# Sequence variants of a minibinder against a Cupriavidus DUF4936 protein

The target was a DUF4936 domain-containing protein from Cupriavidus.

Target sequence: MSDHVFVYFRVPEALATEALPHWHRWMETVAEATGIGGTLMRRPETRAGVQTWMECYADVPPAFDATLAGLWRQSGLDQWVDGERQVEHFIDLDML

Starting binder sequence: MSEEEKFVKKVNWQFAYHLLWNQNLVRAREEGPPYESEEEVKEDARLLKERAAKTFDELIEEGKKIGEKMKKVAEKAKNLMNEKIDDFLN

Folding the sequences together gives this model.
């Protein structure tokens, strides 16, 4: 059984190009602190001038969510986010 | 990790990924932004269903190359995903 963490939020399209390198550095910071390298992606559709971005973390350890939250609070990246940042924790289903 | 175990993890990852995008639409419909109408939400749900179907069809073909059991794992995931998105659309 593996645990995964997904984080999604809105980014104003006008800010997305400027925000992207900050997210690359953010995810490097998360990887350095946790050993978990993530991927960053977005929904292809843009609505009302915003993009929806998602950070994806696979096979996370038990303390990952708390560490991620602590790092996020120190990041200053909430300035780029329109609305709320949602953190969702998933466990693999037994599909066999 | 065996080839089958790697494949099942890949299928589970894709299922969680598409389920998360569906949940994002569920929240957006209830909260409003960035969507201004139910029609916009339903259009994005339809596009999600189309992309998910393509992804799981590719996984079904990949599973066939491993064996019948892995093909069925991918088919099960596709059917579950369709049910989730259809529940949202209807």
């Amino acid at each position: 059984m593996s645990d995964h963490v997904f984080v999604y939020f809105r980014v104003p399209e006008a800010l997305a190009t400027e925000a992207l390198p900050h997210w690359h550095r953010w995810m490097e910071t998360v990887a350095e602190a946790t050993g978990i390298g993530g991927t960053l992606m977005r929904r292809p559709e843009t609505r009302a001038g915003v993009q929806t971005w998602m950070e994806c973390y696979a096979d996370v350890p038990p303390a990952f969510d708390a560490t991620l939250a602590g790092l996020w609070r120190q990041s200053g990246l909430d300035q780029w986010v329109d609305g709320e940042r949602q953190v969702e924790h998933f466990i693999d289903l037994d599909m066999l | 990790m065996s080839e089958e175990e790697k494949f099942v993890k890949k299928v589970n990852w894709q299922f969680a990924y598409h389920l998360l995008w569906n949940q994002n639409l569920v929240r957006a419909r209830e909260e409003g932004p960035p969507y201004e109408s139910e029609e916009e939400v339903k259009e994005d749900a339809r596009l999600l269903k189309e992309r998910a179907a393509k992804t799981f069809d590719e996984l079904i073909e990949e599973g066939k190359k491993i064996g019948e059991k892995m093909k069925k794992v991918a088919e099960k995931a596709k059917n579950l995903m369709n049910e989730k998105i259809d529940d949202f659309l209807n």

All structures and effects reported here were predicted rather than measured, and real binding may differ.

(1) Ala16Leu, in helix 1 of the binder, was predicted to stabilize the complex. Like alanine, leucine lay against target Phe6 and Phe90, and its larger nonpolar side chain probably filled the space beside these rings more fully. Binder Tyr17 also shifted its contact from target Met54 to Cys56. This variant became the parent sequence, the basis for further changes and comparisons.

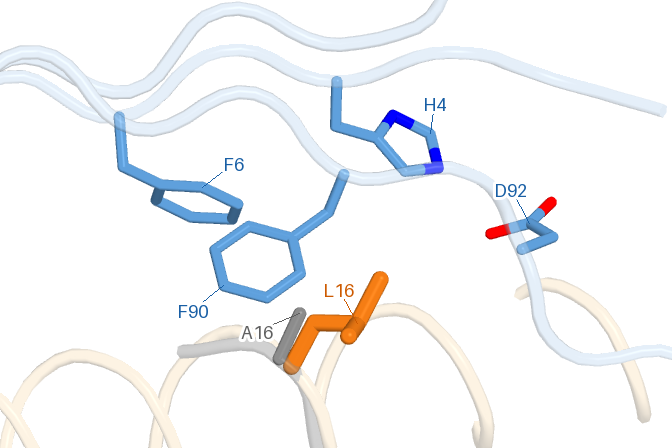
Ala16Leu near target Phe6 and Phe90, with the old side chain in gray, the new one in orange and target residues in blue. These views use one predicted model apiece and draw its polar contacts as dashes; the description keeps to bonds found in a majority of the models.

(2) Leu80Phe, in helix 3, destabilized the modelled complex and was discarded. Neither side chain touched the target consistently. A salt bridge between binder Glu40 and target Arg47 disappeared, but the local contacts offered no explanation.

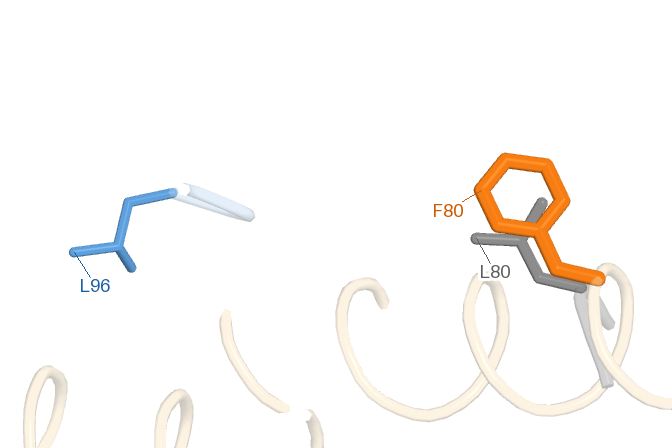
Leu80Phe, shown with target Leu96.

(3) For Asn24Gln, in helix 1, the prediction was a more stable complex. Glutamine kept the contact with target Tyr8 and the hydrogen bond to target Arg43, and also reached target Thr52. The extra methylene probably added packing without sacrificing the amide's polar interaction. The change was carried forward.

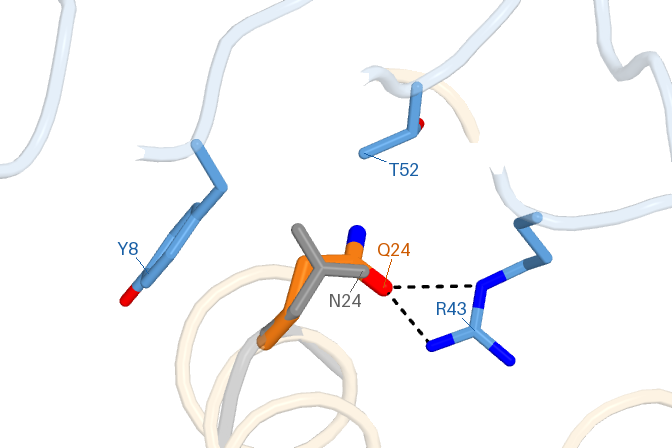
Asn24Gln among target Tyr8, Arg43 and Thr52.

(4) Glu36Tyr, in the loop after helix 1, and Glu40Gln, in helix 2, were together predicted to destabilize the complex greatly. Binder residue 36 moved from target Ala48 to Arg47, while neutral Gln40 still touched that arginine but formed no salt bridge. Binder Pro33 and Pro34 also lost contact with target Arg10. The missing charge, the rearranged loop or both may have been responsible, and neither change was kept.

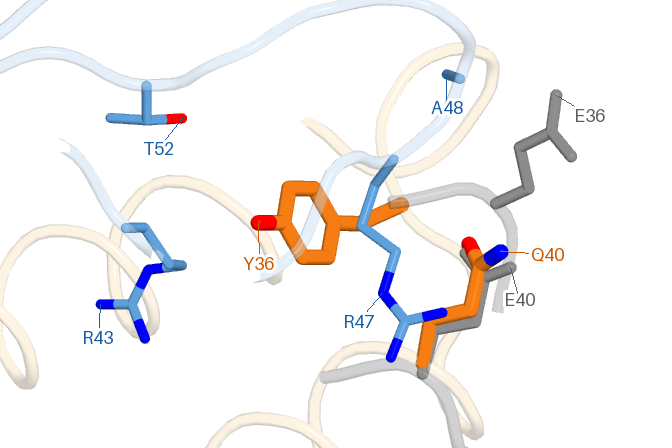
Glu36Tyr and Glu40Gln with target Arg43, Arg47 and Ala48.

(5) Asp44Gln, in helix 2, was strongly destabilizing in the prediction and was dropped. Aspartate had formed a salt bridge with target Arg47 despite lying near the like charge of target Glu45, whereas glutamine only grazed these residues. The attraction apparently outweighed the repulsion, although the binder loop also shifted around target Arg10.

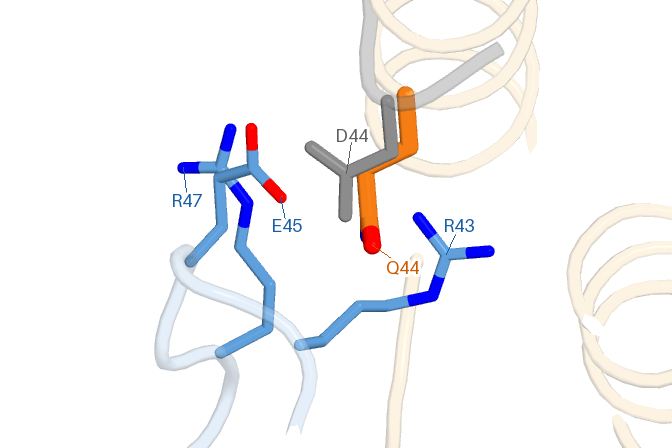
Asp44Gln beside target Arg43, Glu45 and Arg47.

(6) Asn22Leu, in helix 1, was predicted to destabilize the complex severely. The binder could no longer be placed reliably on the target. Asn22 had made no consistent target contact, so the interface did not explain the result; a role in the binder's own fold was one possibility. Asparagine was retained.

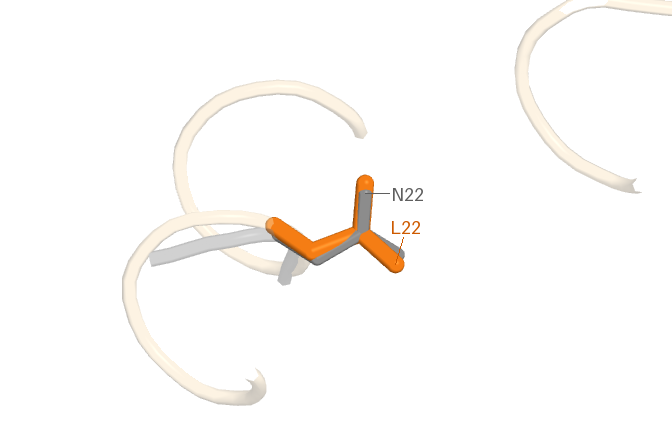
Asn22Leu, with no target residue near enough to be drawn.

(7) Tyr17Phe, in helix 1, lowered the predicted stability and was not adopted. Tyrosine had rested against target Met41 and Cys56, while phenylalanine kept only the methionine contact. Removing the hydroxyl may have left the ring fitting this site less well.

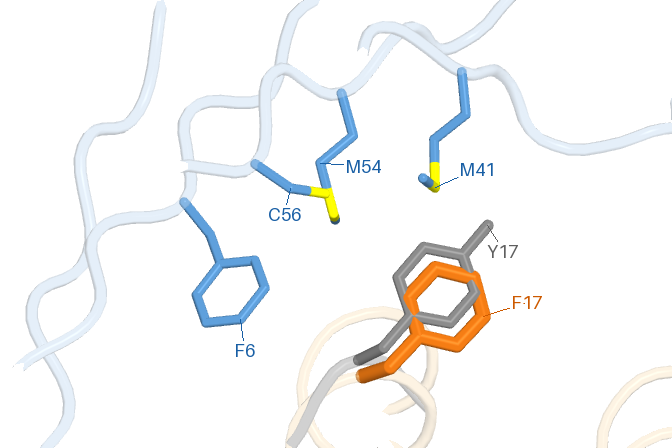
Tyr17Phe with target Phe6, Met41, Met54 and Cys56.

(8) Trp13Glu, Leu20Ala and Gln24Phe, all in helix 1, were jointly predicted to stabilize the complex. Glu13 gave up tryptophan's packing against target His4, Phe6, Cys56, Tyr57 and Ala58, and sat near the like charge of target Asp59. Ala20 still touched target Phe6 and Met54 but no longer reached Tyr8, Glu88 or Phe90. Phe24 stayed against target Tyr8 and Thr52, and replaced the hydrogen bond to target Arg43 with packing.

Elsewhere, binder Phe15, Tyr17 and Gln23 gained contacts with target Met95, Phe6 and Glu88, respectively. A small residue at 20 and a ring at 24 may have seated the helix well enough to offset the loss of tryptophan, but their contributions were not separated. All three changes entered the parent sequence.

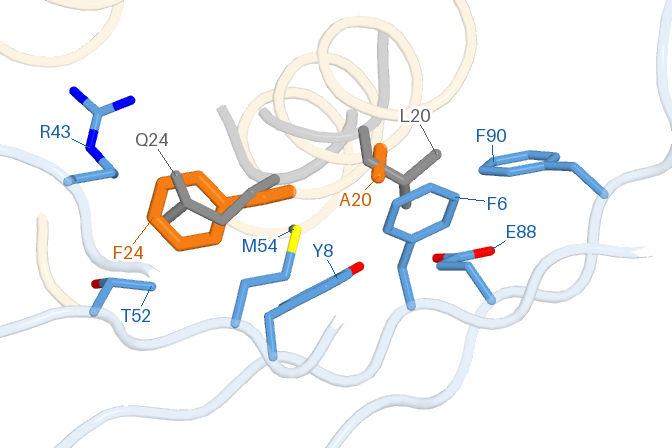
Leu20Ala and Gln24Phe with target Phe6, Tyr8, Arg43, Thr52 and Met54.

(9) Combining Ala20Tyr with Met70Tyr, in helix 3, gave a large predicted destabilization, and both were discarded. No reliable binding arrangement emerged. Ala20 had faced target Phe6 and Met54, whereas Met70 had only brushed target Leu96, so crowding at position 20 was the likelier, though unproven, cause.

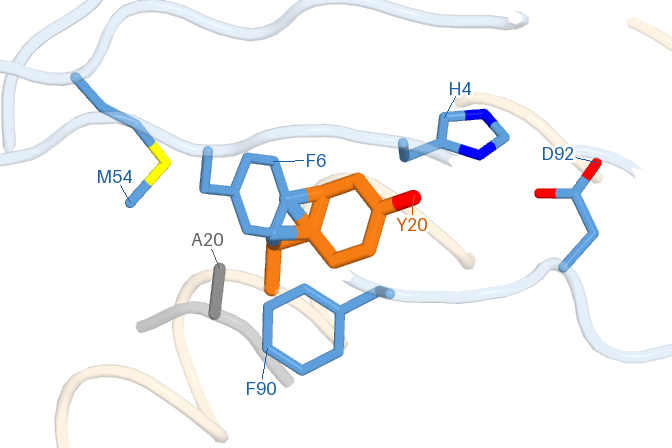
Ala20Tyr, shown with target Phe6, Met54 and Phe90.

(10) Ala20Val, Gln23Ile and Arg27Asn, along helix 1, markedly destabilized the modelled complex. Val20 added contacts with target Tyr8 and Phe90, and residue 23 moved from target Glu88 to Phe90. Asn27 kept a hydrogen bond to target Tyr8 but lost arginine's hydrogen bond to target Gln86 and salt bridge with target Glu88. The added nonpolar contacts may have failed to compensate for these losses, or branched valine may have fitted poorly. The parent sequence was kept.

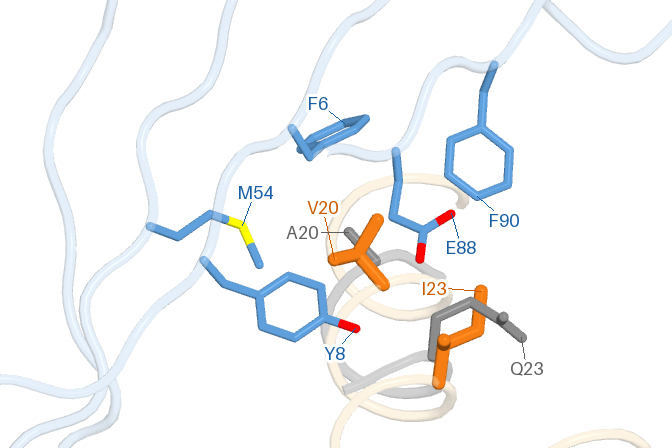
Ala20Val and Gln23Ile near target Phe6, Tyr8, Glu88 and Phe90.

(11) The variant carrying Asn12Ser, Ala20Tyr and Glu40Gln was predicted to form a far less stable complex and was set aside. Its position on the target was uncertain. In the parent sequence, Asn12 had touched target Asp92 and hydrogen-bonded to the backbone of target Leu93, and Glu40 had paired with target Arg47. Both variants containing Tyr20 thus lacked a defined placement, consistent with crowding, although neither tested it alone.

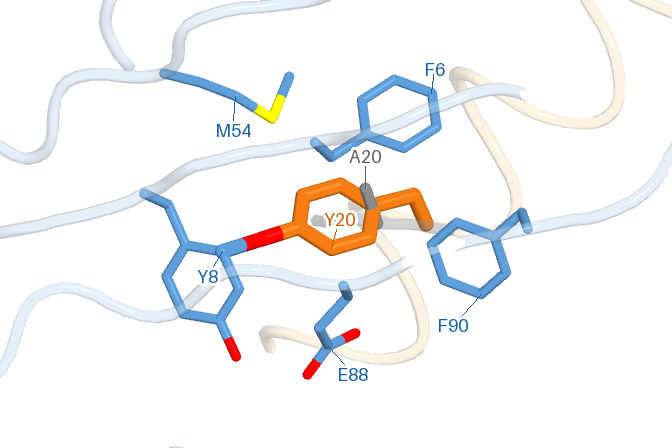
Ala20Tyr with target Phe6, Tyr8, Met54 and Phe90.

(12) Pro33Phe, in the loop, and Leu47Lys, in helix 2, sharply reduced the predicted stability. Phe33 kept proline's contact with target Arg10, added a backbone hydrogen bond to it, and reached target Val50 and Asp82. Lys47 lay against target Glu45, as leucine had, but brought a positive charge close to target Arg47. That repulsion, or a less rigid loop, may have outweighed the new contacts. Neither change was retained.

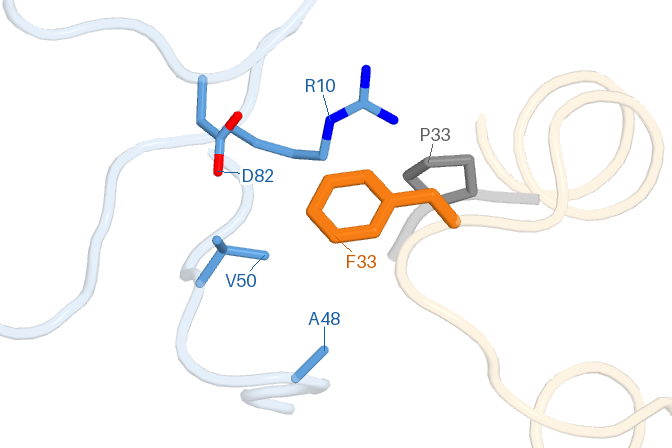
Pro33Phe beside target Arg10, Val50 and Asp82.

(13) The loop changes Pro34Ala and Glu36Lys were predicted to destabilize the complex greatly and were dropped. Pro34 had nestled against target Arg10, Arg47 and Val50, whereas alanine only skimmed target Ala48. Lys36 lost glutamate's marginal contact with that same residue. Loss of the proline packing was a plausible cause, perhaps compounded by a more positive loop facing target arginines.

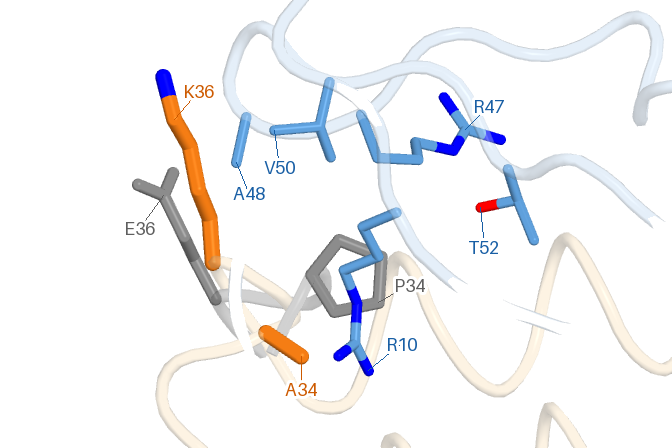
Pro34Ala and Glu36Lys with target Arg10, Arg47, Ala48 and Val50.

(14) Val8Ile, in helix 1, left the predicted stability essentially unchanged. Both side chains touched target Leu96, and the extra carbon found no new partner. Valine remained in the parent sequence.

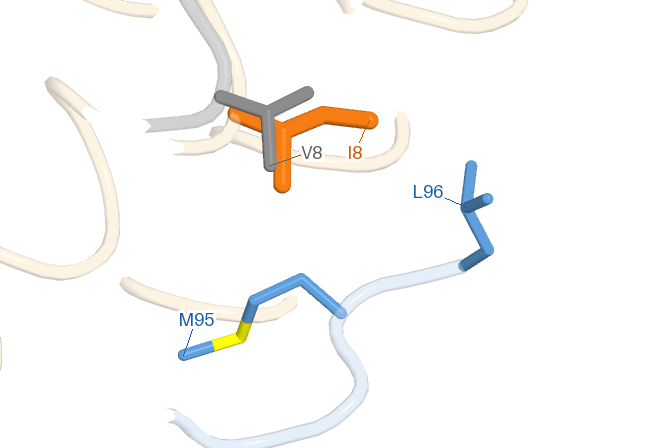
Val8Ile near target Met95 and Leu96.

(15) Glu13Trp and Tyr17Leu together stabilized the modelled complex. Restoring tryptophan removed the like charge near target Asp59 and recovered the packing against target His4, Phe6, Cys56, Tyr57 and Ala58. Leu17 kept target Phe6 and Met41 as partners but lost Met54 and Cys56. Binder Lys9 regained its salt bridge with target Asp92, and binder Trp21 reached target Met41. The contacts suggested a benefit from tryptophan, but neither change was isolated. Both were carried forward.

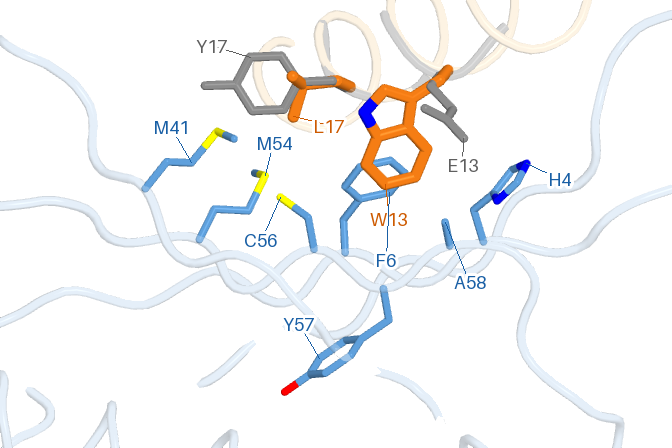
Glu13Trp and Tyr17Leu with target His4, Phe6, Met41, Cys56 and Ala58.

(16) With Asn12Lys, Trp13Glu and Lys71Tyr, a large destabilization was predicted. Lys12 formed a salt bridge with target Asp92 and touched target Leu96, but the hydrogen bond to the target Leu93 backbone vanished, as did binder Lys9's bridge to Asp92. Of tryptophan's partners, Glu13 kept only target His4, and it again approached target Asp59. Position 71, in helix 3, had no consistent target contact in either form. The helix 1 losses probably dominated, and the variant was discarded.

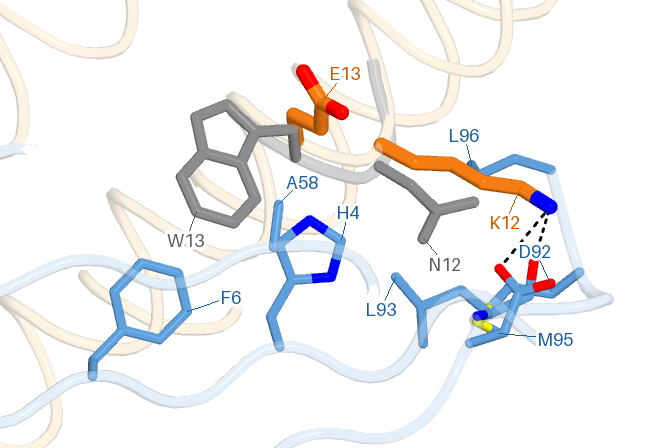
Asn12Lys and Trp13Glu with target His4, Phe6, Asp92 and Leu93.

(17) Val8Pro with Asp44Thr was predicted to destabilize the complex severely and was not kept. The binder had no dependable placement. Proline may have distorted helix 1 where valine had met target Leu96, and neutral threonine could not reproduce Asp44's salt bridges with target Arg43 and Arg47. Either change might have sufficed.

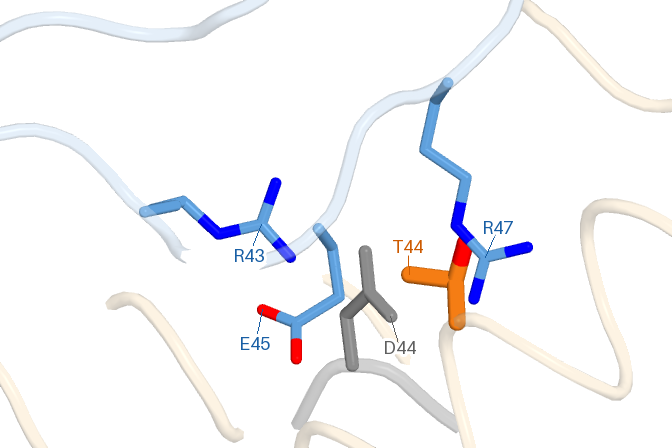
Asp44Thr beside target Arg43, Glu45 and Arg47, with the variant superimposed on the parent's modelled position.

The best design was variant 15, which differed from the start by Ala16Leu, Tyr17Leu, Leu20Ala and Asn24Phe. Its complex was predicted to be far more stable than the starting one, with a confidently modelled interface.

Final binder sequence: MSEEEKFVKKVNWQFLLHLAWNQFLVRAREEGPPYESEEEVKEDARLLKERAAKTFDELIEEGKKIGEKMKKVAEKAKNLMNEKIDDFLN

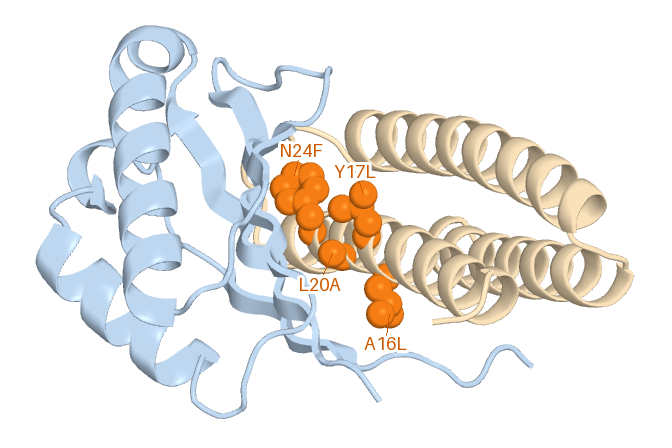
The final complex, with the target in pale blue, the binder in pale orange and side chains that differ from the start as orange spheres.

Overall, the predictions favored a binder that laid a largely nonpolar face of helix 1 across the target's strands. Leucine was preferred to alanine at position 16, against target Phe6 and Phe90, and position 24 appeared to suit a side chain long enough to reach target Thr52 as well as Tyr8. The best face combined broad rings at Trp13, Trp21 and Phe24 with Leu17 and a small Ala20, although Trp21 was never varied and the others were assessed only in combination. Polar residues flanked it: Lys9 met target Asp59 and Asp92, Asn12 met the target Leu93 backbone, and Arg27 met target Gln86 and Glu88.

Near target Arg10, Arg43 and Arg47, the predictions favored keeping the binder's loop prolines, Pro33 and Pro34, and the acidic Glu40 and Asp44, with the most direct evidence for Asp44. Single changes argued against Gln44, Phe17, Leu22 and Phe80, the last two at positions with no consistent target contact when tested. Combined changes argued more tentatively against tyrosine at 20, a short side chain at 27, lysine at 12, 36 or 47, and proline within helix 1.